A proline, set in a loop between a valine and a leucine, marked out the site on the target, an SgcJ/EcaC family oxidoreductase from Myxococcota. Around it lay a short helical stretch, a second loop and the acidic tail of the chain.

The target sequence, possibly a single domain of the protein: MASSASQAGAEDTTTPSTDEKAIRDLVEAWAQAVRDGDMDGVLAHHTMDVVMFDVPLPLQRTGLAAYRAAWEPFLSGGPHRGFTLGELSITAGGAAAFCHALVRVGDENDFAVRLTLGLVKARGRWLIAHEHHSAPLAEG

The starting binder, an antibody Fv: VH: EVQLVESGGGVVQPGRSLRLSCAASGFTSNLFSMHWVRQAPGRGLEWVAVILIIWNEKHYVDSVKGRFTISRDNSKNTLYLQMNSLRAEDTAVYFCASSRLDRLNAMAYWGQGTLVTVSS VL: DIQMTQSPSSLSASVGDRVTITCRASQSILLGLNWYQQKPGKAPNLLIFAASRLQSGVPSRFSGSGSGTEFTLTISSLQPEDFAAYYCLQNLDEVRTFGQGTRLEIK

Backbone model:
Amino acid sequence: MASSASQAGAEDTTTPSTDEKAIRDLVEAWAQAVRDGDMDGVLAHHTMDVVMFDVPLPLQRTGLAAYRAAWEPFLSGGPHRGFTLGELSITAGGAAAFCHALVRVGDENDFAVRLTLGLVKARGRWLIAHEHHSAPLAEG
Amino acid sequence: EVQLVESGGGVVQPGRSLRLSCAASGFTSNLFSMHWVRQAPGRGLEWVAVILIIWNEKHYVDSVKGRFTISRDNSKNTLYLQMNSLRAEDTAVYFCASSRLDRLNAMAYWGQGTLVTVSS
Amino acid sequence: DIQMTQSPSSLSASVGDRVTITCRASQSILLGLNWYQQKPGKAPNLLIFAASRLQSGVPSRFSGSGSGTEFTLTISSLQPEDFAAYYCLQNLDEVRTFGQGTRLEIK
């Protein structure tokens, strides 16, 4: 009796996969590049056709050139040593993954931003294909 | 809840420079953007510039691009407007205003204004 | 830049009257329209944001409506303190623009 091809996705879920560790390392390297003001590091692990949603206008930014332009004002303000990712959660499949975290920019009472990343695996490497920054709204 | 106090206005000759300040106090940690808005004597309101606080994005009305610079000192909770190459048509009361995301970025908090007079 | 055309430029009315002020955008601004009141010698005061949402502390006689390119501020029963200048502001684009203003005067 033959077992089906579905075994490709059946990894041990009680231990972080090689993919989960690779994605965690990538995301933490990205966050370190942000703290250091290192534009090359911020770009390094994104696809050429990355799509970014951010809180300020415009509605979306497409491609590495637009992604770079979105980060230039922020990084020009100097190092952001308080930039941290809290509660990073990673869900990895064979060829696609997503993760989310809570972002702090500055001291403990700073504005909180929600981060969601969509990742794809190409030639054995994970790349960020989608980056979403959001903040909650409240009515007064 | 948020108090804004402008300073630095005065009388200057055309071509000279002036720096306006706006001190923010109260619940300032949730501010999304800060703005300068001006009003010439007997005229309507004109939006001048914005800085998005976390993003450090800056935008200006066309008539002041290249001459005015908006900036912020995070450690002092102070907004600045550096005004260079001043012209007579820059004569106005300059208001500082701020917004929060929960008012959909509307300018909800305003200072009292500071008068800038550009005359020879 | 998005142009904002406000009408009328001035309006005379009596206490108790219902008045409307209209603001038209040169292109769609969705719901990105705010209304401000300004009394002489004072800073502007936010009345309405997102076209129709009432700011805290603003009396319920003020209301806003519209979307896209056409917007209206309504005062349902004028009070003596309502005689002031009124401005719309488009708040969609990164470069904001005010309407020319409406002066509301006592008849």

Structures and binding outcomes were all estimated by computation, and none was measured. HC and LC denote the binder's heavy and light chains, each numbered sequentially.

At the outset, HC CDR-H2 gathered around that proline, target P56, and the helix bearing target P73, while CDR-H3 lay along the tail at target L137 and A138. Each candidate was made from the best design so far, the incumbent, and compared with it.

## Candidate 1: HC 101, HC 102 and LC 94

The edits were HC L101->V + HC D102->E + LC E94->D. In CDR-H3, HC L101 had rested against target F111 and L137, and HC D102 against target A138. LC E94, in CDR-L3, had only grazed target L57.

The candidate was a poorer predicted binder and was dropped. It could not be placed reliably on the target, so its contacts were unknown and no single edit could be blamed, conservative as each looked.

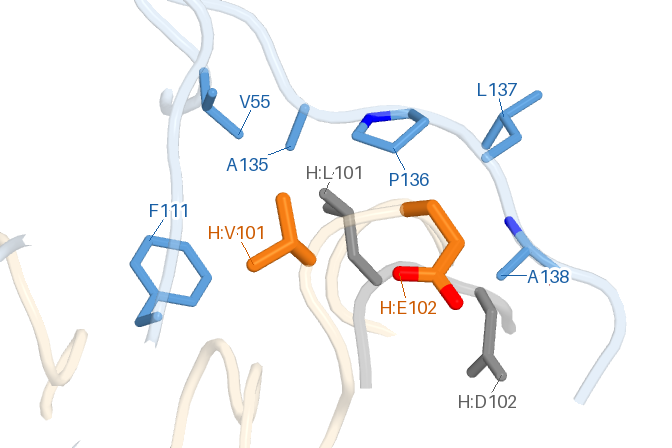
HC L101->V and HC D102->E near target F111, L137 and A138, with old side chains in gray, new ones in orange and target residues in blue. In every panel, a dashed line is a polar contact in that particular model; the description keeps to bonds found in a majority of the models.

## Candidate 2: HC 102

HC D102->S replaced the aspartate lying against target A138 with a small, neutral side chain.

It ranked worse, and the starting design remained the incumbent. The modelled complex was again too uncertain to show what the serine touched or why it fared poorly.

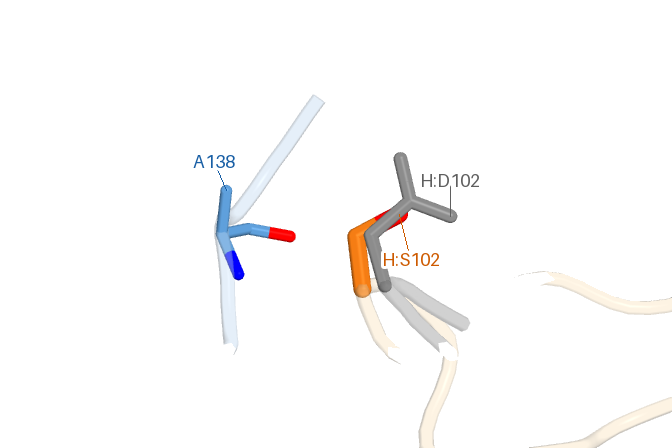
HC D102->S beside target A138.

## Candidate 3: LC 92

LC L92->G removed a CDR-L3 side chain that had made only glancing contact with target L57.

The result was a better predicted binder and became the incumbent. Glycine remained just as marginal to target L57, so contacts did not explain the gain. Less bulk or a freer backbone may have helped the loop settle.

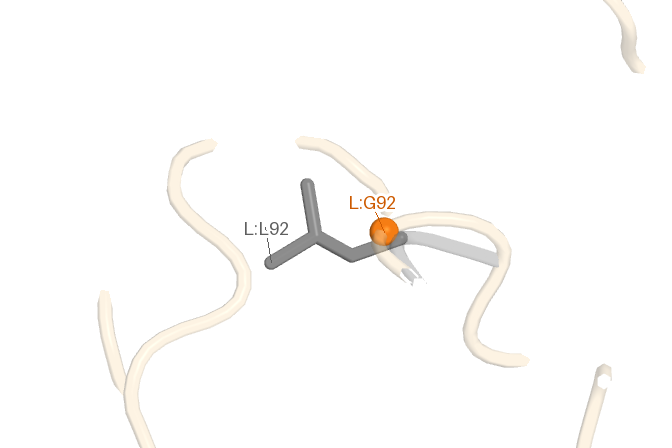
LC L92->G, with no target residue close enough to be drawn.

## Candidate 4: HC 54, HC 57 and HC 101

This candidate combined HC I54->L + HC E57->Q + HC L101->Y. In the incumbent's CDR-H2, HC I54 had touched target F74 and V105, while HC E57 had formed a salt bridge with target R61 and leaned on target P73. HC L101 by then lay against target V55.

The combination ranked better, and all three edits were kept. HC L54 retained target V105, HC Q57 lay against target P56 and P73, and HC Y101 brushed target V55 and L137. Elsewhere, HC W55 lost its packing with target D54, as did HC L104 with target L137. A neutral amide may have suited the nonpolar proline rings, but no edit could be credited alone. The salt bridge, at least, was dispensable in this combination.

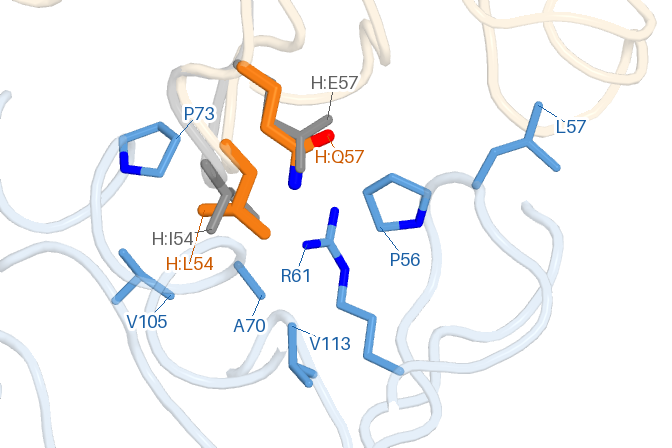
HC E57->Q and HC I54->L among target P56, R61, P73 and V105.

## Candidate 5: HC 105

HC N105->D put a negative charge at a CDR-H3 position that had no lasting contact with the target.

This was a better predicted binder, and the edit was carried forward. The aspartate made no consistent contact either, so the effect was presumably indirect, perhaps through the shape of the loop.

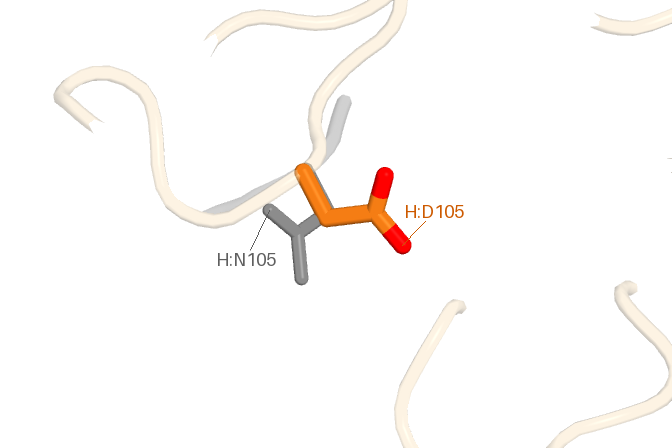
HC N105->D, with no target residue near enough to appear.

## Candidate 6: HC 54

HC L54->W set a large indole in place of the leucine that touched target V105.

The ranking was essentially unchanged, and leucine stayed. Tryptophan lay against target N109, D110 and F111 instead of V105. HC W55 also reached target F111, while HC Y101 gained contact with target V55 and a hydrogen bond to the backbone of target A135. The added contacts brought no net benefit, possibly because they only made up for the one surrendered.

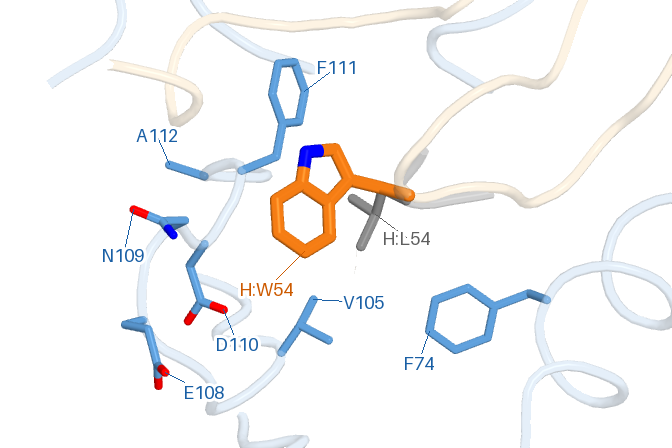
HC L54->W near target V105, N109, D110 and F111.

## Candidate 7: HC 56

HC N56->L exchanged an amide for a hydrocarbon of similar size in CDR-H2. The asparagine had rested on target P73 and hydrogen-bonded to its backbone.

The candidate ranked far worse and was discarded. No dependable arrangement of the complex emerged. Leucine cannot donate a side-chain hydrogen bond, so the likely cause was the loss of a polar anchor on the helix, although asparagine may also have supported the turn of CDR-H2.

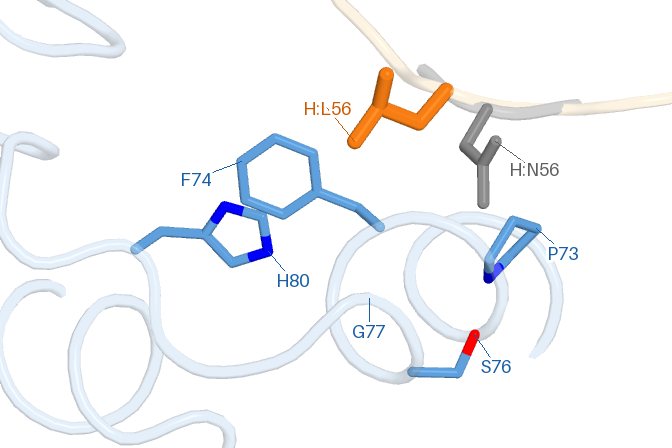
HC N56->L beside target P73, F74 and S76.

## Candidate 8: HC 104

HC L104->I moved the branch point of a CDR-H3 side chain that had touched target L137.

Predicted binding stayed about level, and the incumbent stood. Isoleucine found no stable partner on the target, which suggested that the leucine's contact contributed little.

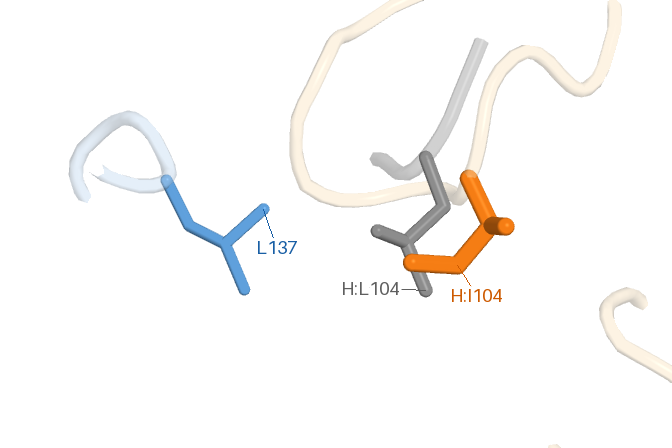
HC L104->I next to target L137.

## Candidate 9: HC 102

HC D102->S was applied to the current incumbent, in which the aspartate still lay against target A138.

Here it gave a better predicted binder and was adopted. Serine only skimmed target L137 and A138. HC F32 and HC W55 gained contact with target F111, and HC Y101 with target V55, though HC W55 lost its hydrogen bond to target D54. Shedding a negative charge near the acidic tail may have helped, but charge alone could not explain why the same edit had ranked worse in candidate 2. Its value apparently depended on the intervening edits, which included the nearby HC Y101 and HC D105.

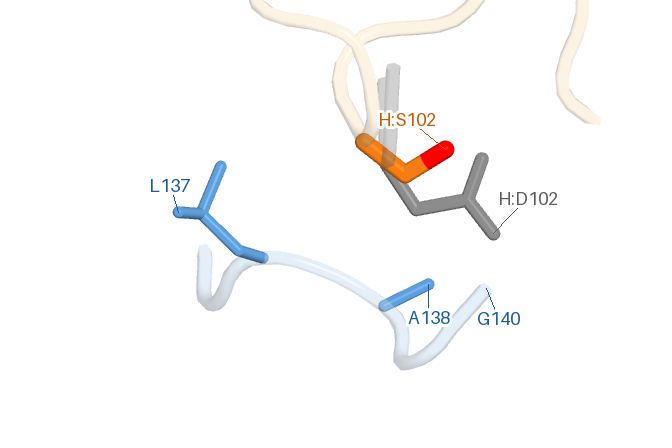
HC D102->S alongside target L137, A138 and G140.

## Candidate 10: LC 92

LC G92->Y placed an aromatic ring where glycine had been at the very edge of contact with target L57.

It ranked worse, so glycine was retained. Tyrosine came no closer to real packing with target L57. Both leucine and tyrosine had now trailed glycine, consistent with a position where flexibility or small size mattered more than contact.

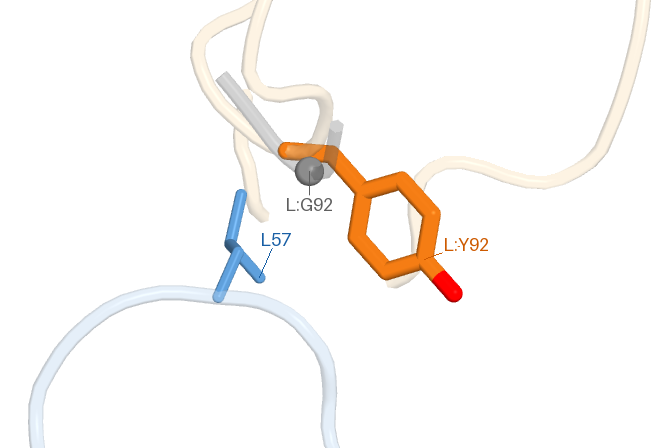
LC G92->Y near target L57.

## Candidate 11: HC 29

HC S29->K introduced a long, positive side chain in CDR-H1, where serine had scarcely reached target D110.

The candidate was a better predicted binder and took over as incumbent. Lysine hydrogen-bonded to the backbone of target D107. Its neighbour HC N30 gained a backbone-to-backbone hydrogen bond with target E108, a hydrogen bond to target D110 and contact with target A138. The contacts of HC F32 and HC W55 with target F111, and of HC Y101 with target V55, disappeared. Lysine's reach and charge probably suited this acidic loop and drew CDR-H1 toward it, although the lysine itself formed no salt bridge.

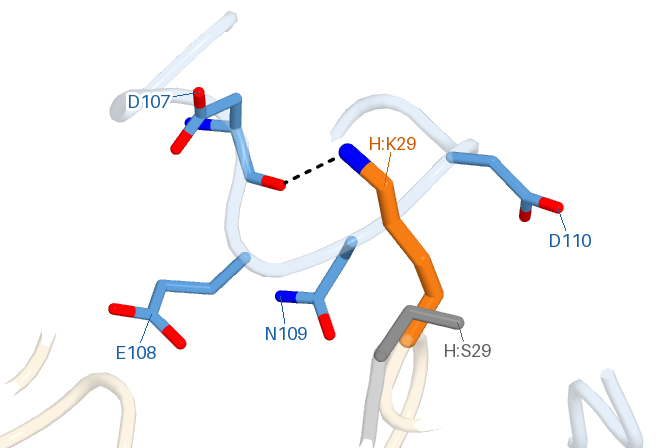
HC S29->K by the target loop of D107, E108, N109 and D110.

## Candidate 12: HC 57

HC Q57->M replaced the glutamine lying against target P56 and P73 with a less polar side chain.

The two designs ranked about equally, and glutamine stayed. Methionine kept both prolines and added target A70. A long, neutral side chain seemed sufficient here, with no reward for extra hydrophobicity.

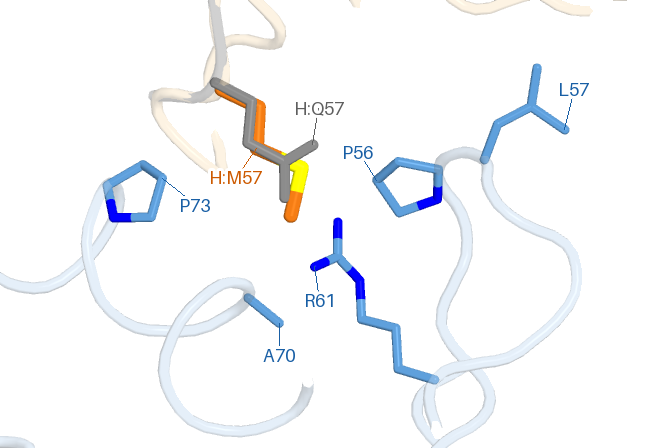
HC Q57->M among target P56, A70 and P73.

## Candidate 13: HC 54

HC L54->F substituted a flat ring for the leucine in contact with target V105.

This was a poorer predicted binder and was set aside. Phenylalanine touched target F74, V105 and V113, but the hydrogen bonds from HC K29 and HC N30 to the backbone of target D107, E108 and D110 were lost. Size alone was an unlikely cause, since tryptophan had been tolerated, albeit before HC K29 was introduced. More plausibly, the ring's placement disturbed the pairing of CDR-H1 with the acidic loop.

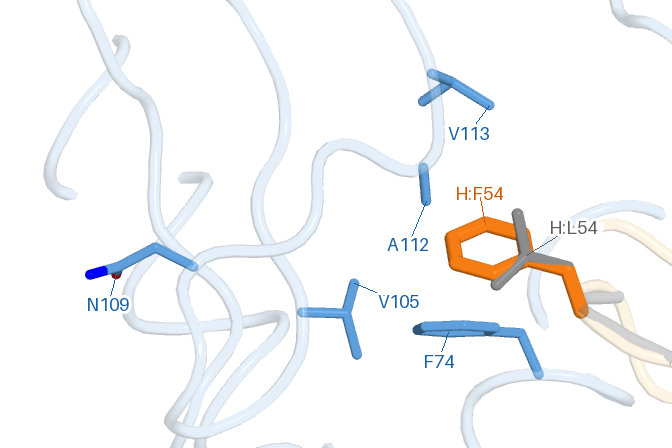
HC L54->F near target F74, V105 and V113.

## Candidate 14: HC 32

HC F32->W enlarged the CDR-H1 ring that rested on target V55.

It ranked worse, leaving the incumbent in place. Tryptophan kept target V55 and added F111. HC L54 also gained target F111, and HC Y101 gained target V55 and P136. However, HC N30 lost its backbone pairing with target E108 and its contact with target A138, and the framework residue HC R72 lost a salt bridge to target E108. Once more, added nonpolar contact seemed not to repay a weakened polar network.

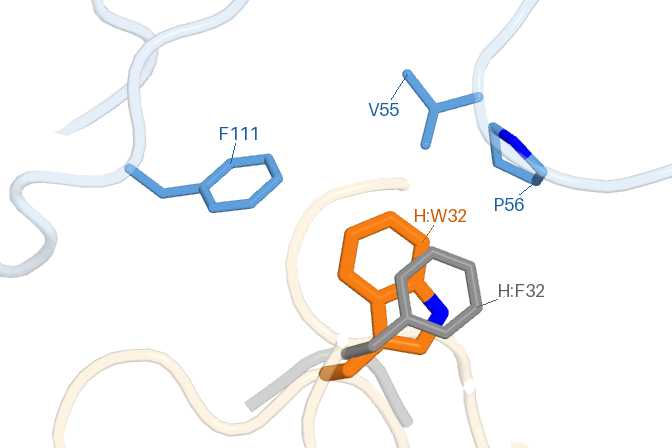
HC F32->W against target V55, P56 and F111.

## What the target asked of a binder

The best design was candidate 11, which carried HC S29->K + HC I54->L + HC E57->Q + HC L101->Y + HC D102->S + HC N105->D + LC L92->G. It was a far better predicted binder than the starting design, and its interface was modelled with confidence.

Its sequence: VH: EVQLVESGGGVVQPGRSLRLSCAASGFTKNLFSMHWVRQAPGRGLEWVAVILILWNQKHYVDSVKGRFTISRDNSKNTLYLQMNSLRAEDTAVYFCASSRYSRLDAMAYWGQGTLVTVSS VL: DIQMTQSPSSLSASVGDRVTITCRASQSILLGLNWYQQKPGKAPNLLIFAASRLQSGVPSRFSGSGSGTEFTLTISSLQPEDFAAYYCLQNGDEVRTFGQGTRLEIK

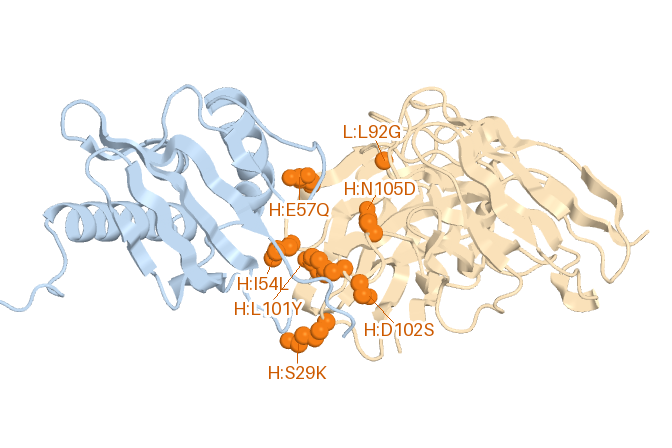
The whole final complex, with the target in pale blue, the binder in pale orange and side chains that differ from the start as orange spheres.

The predictions favored a nonpolar centre held by polar anchors. HC F32, L52 and W55 covered target V55 and P56, and HC W55 also hydrogen-bonded to target D54 and the backbone of F74. Leucine sufficed at HC 54 against target V105, as did a long, neutral residue at HC 57 against the prolines. At HC 56, asparagine, with its hydrogen bond to the backbone of target P73, was strongly preferred to leucine.

Along the acidic edges, the models favored hydrogen-bond donors and positive charge. HC K29, N30, R72 and N74 engaged the loop from target D107 to D110, while HC R100, S102 and R103 met target E139, and HC Y101 lay on target F111, A135 and L137. Of these, only HC 29 and 102 were edited alone, and the small serine helped only in the later background. At the periphery, glycine at LC 92 and aspartate at HC 105 were preferred despite little or no contact.

The predictions argued against leucine at HC 56, bulk at LC 92, and rings such as HC F54 or HC W32 that added packing at the expense of hydrogen bonds to the acidic loop.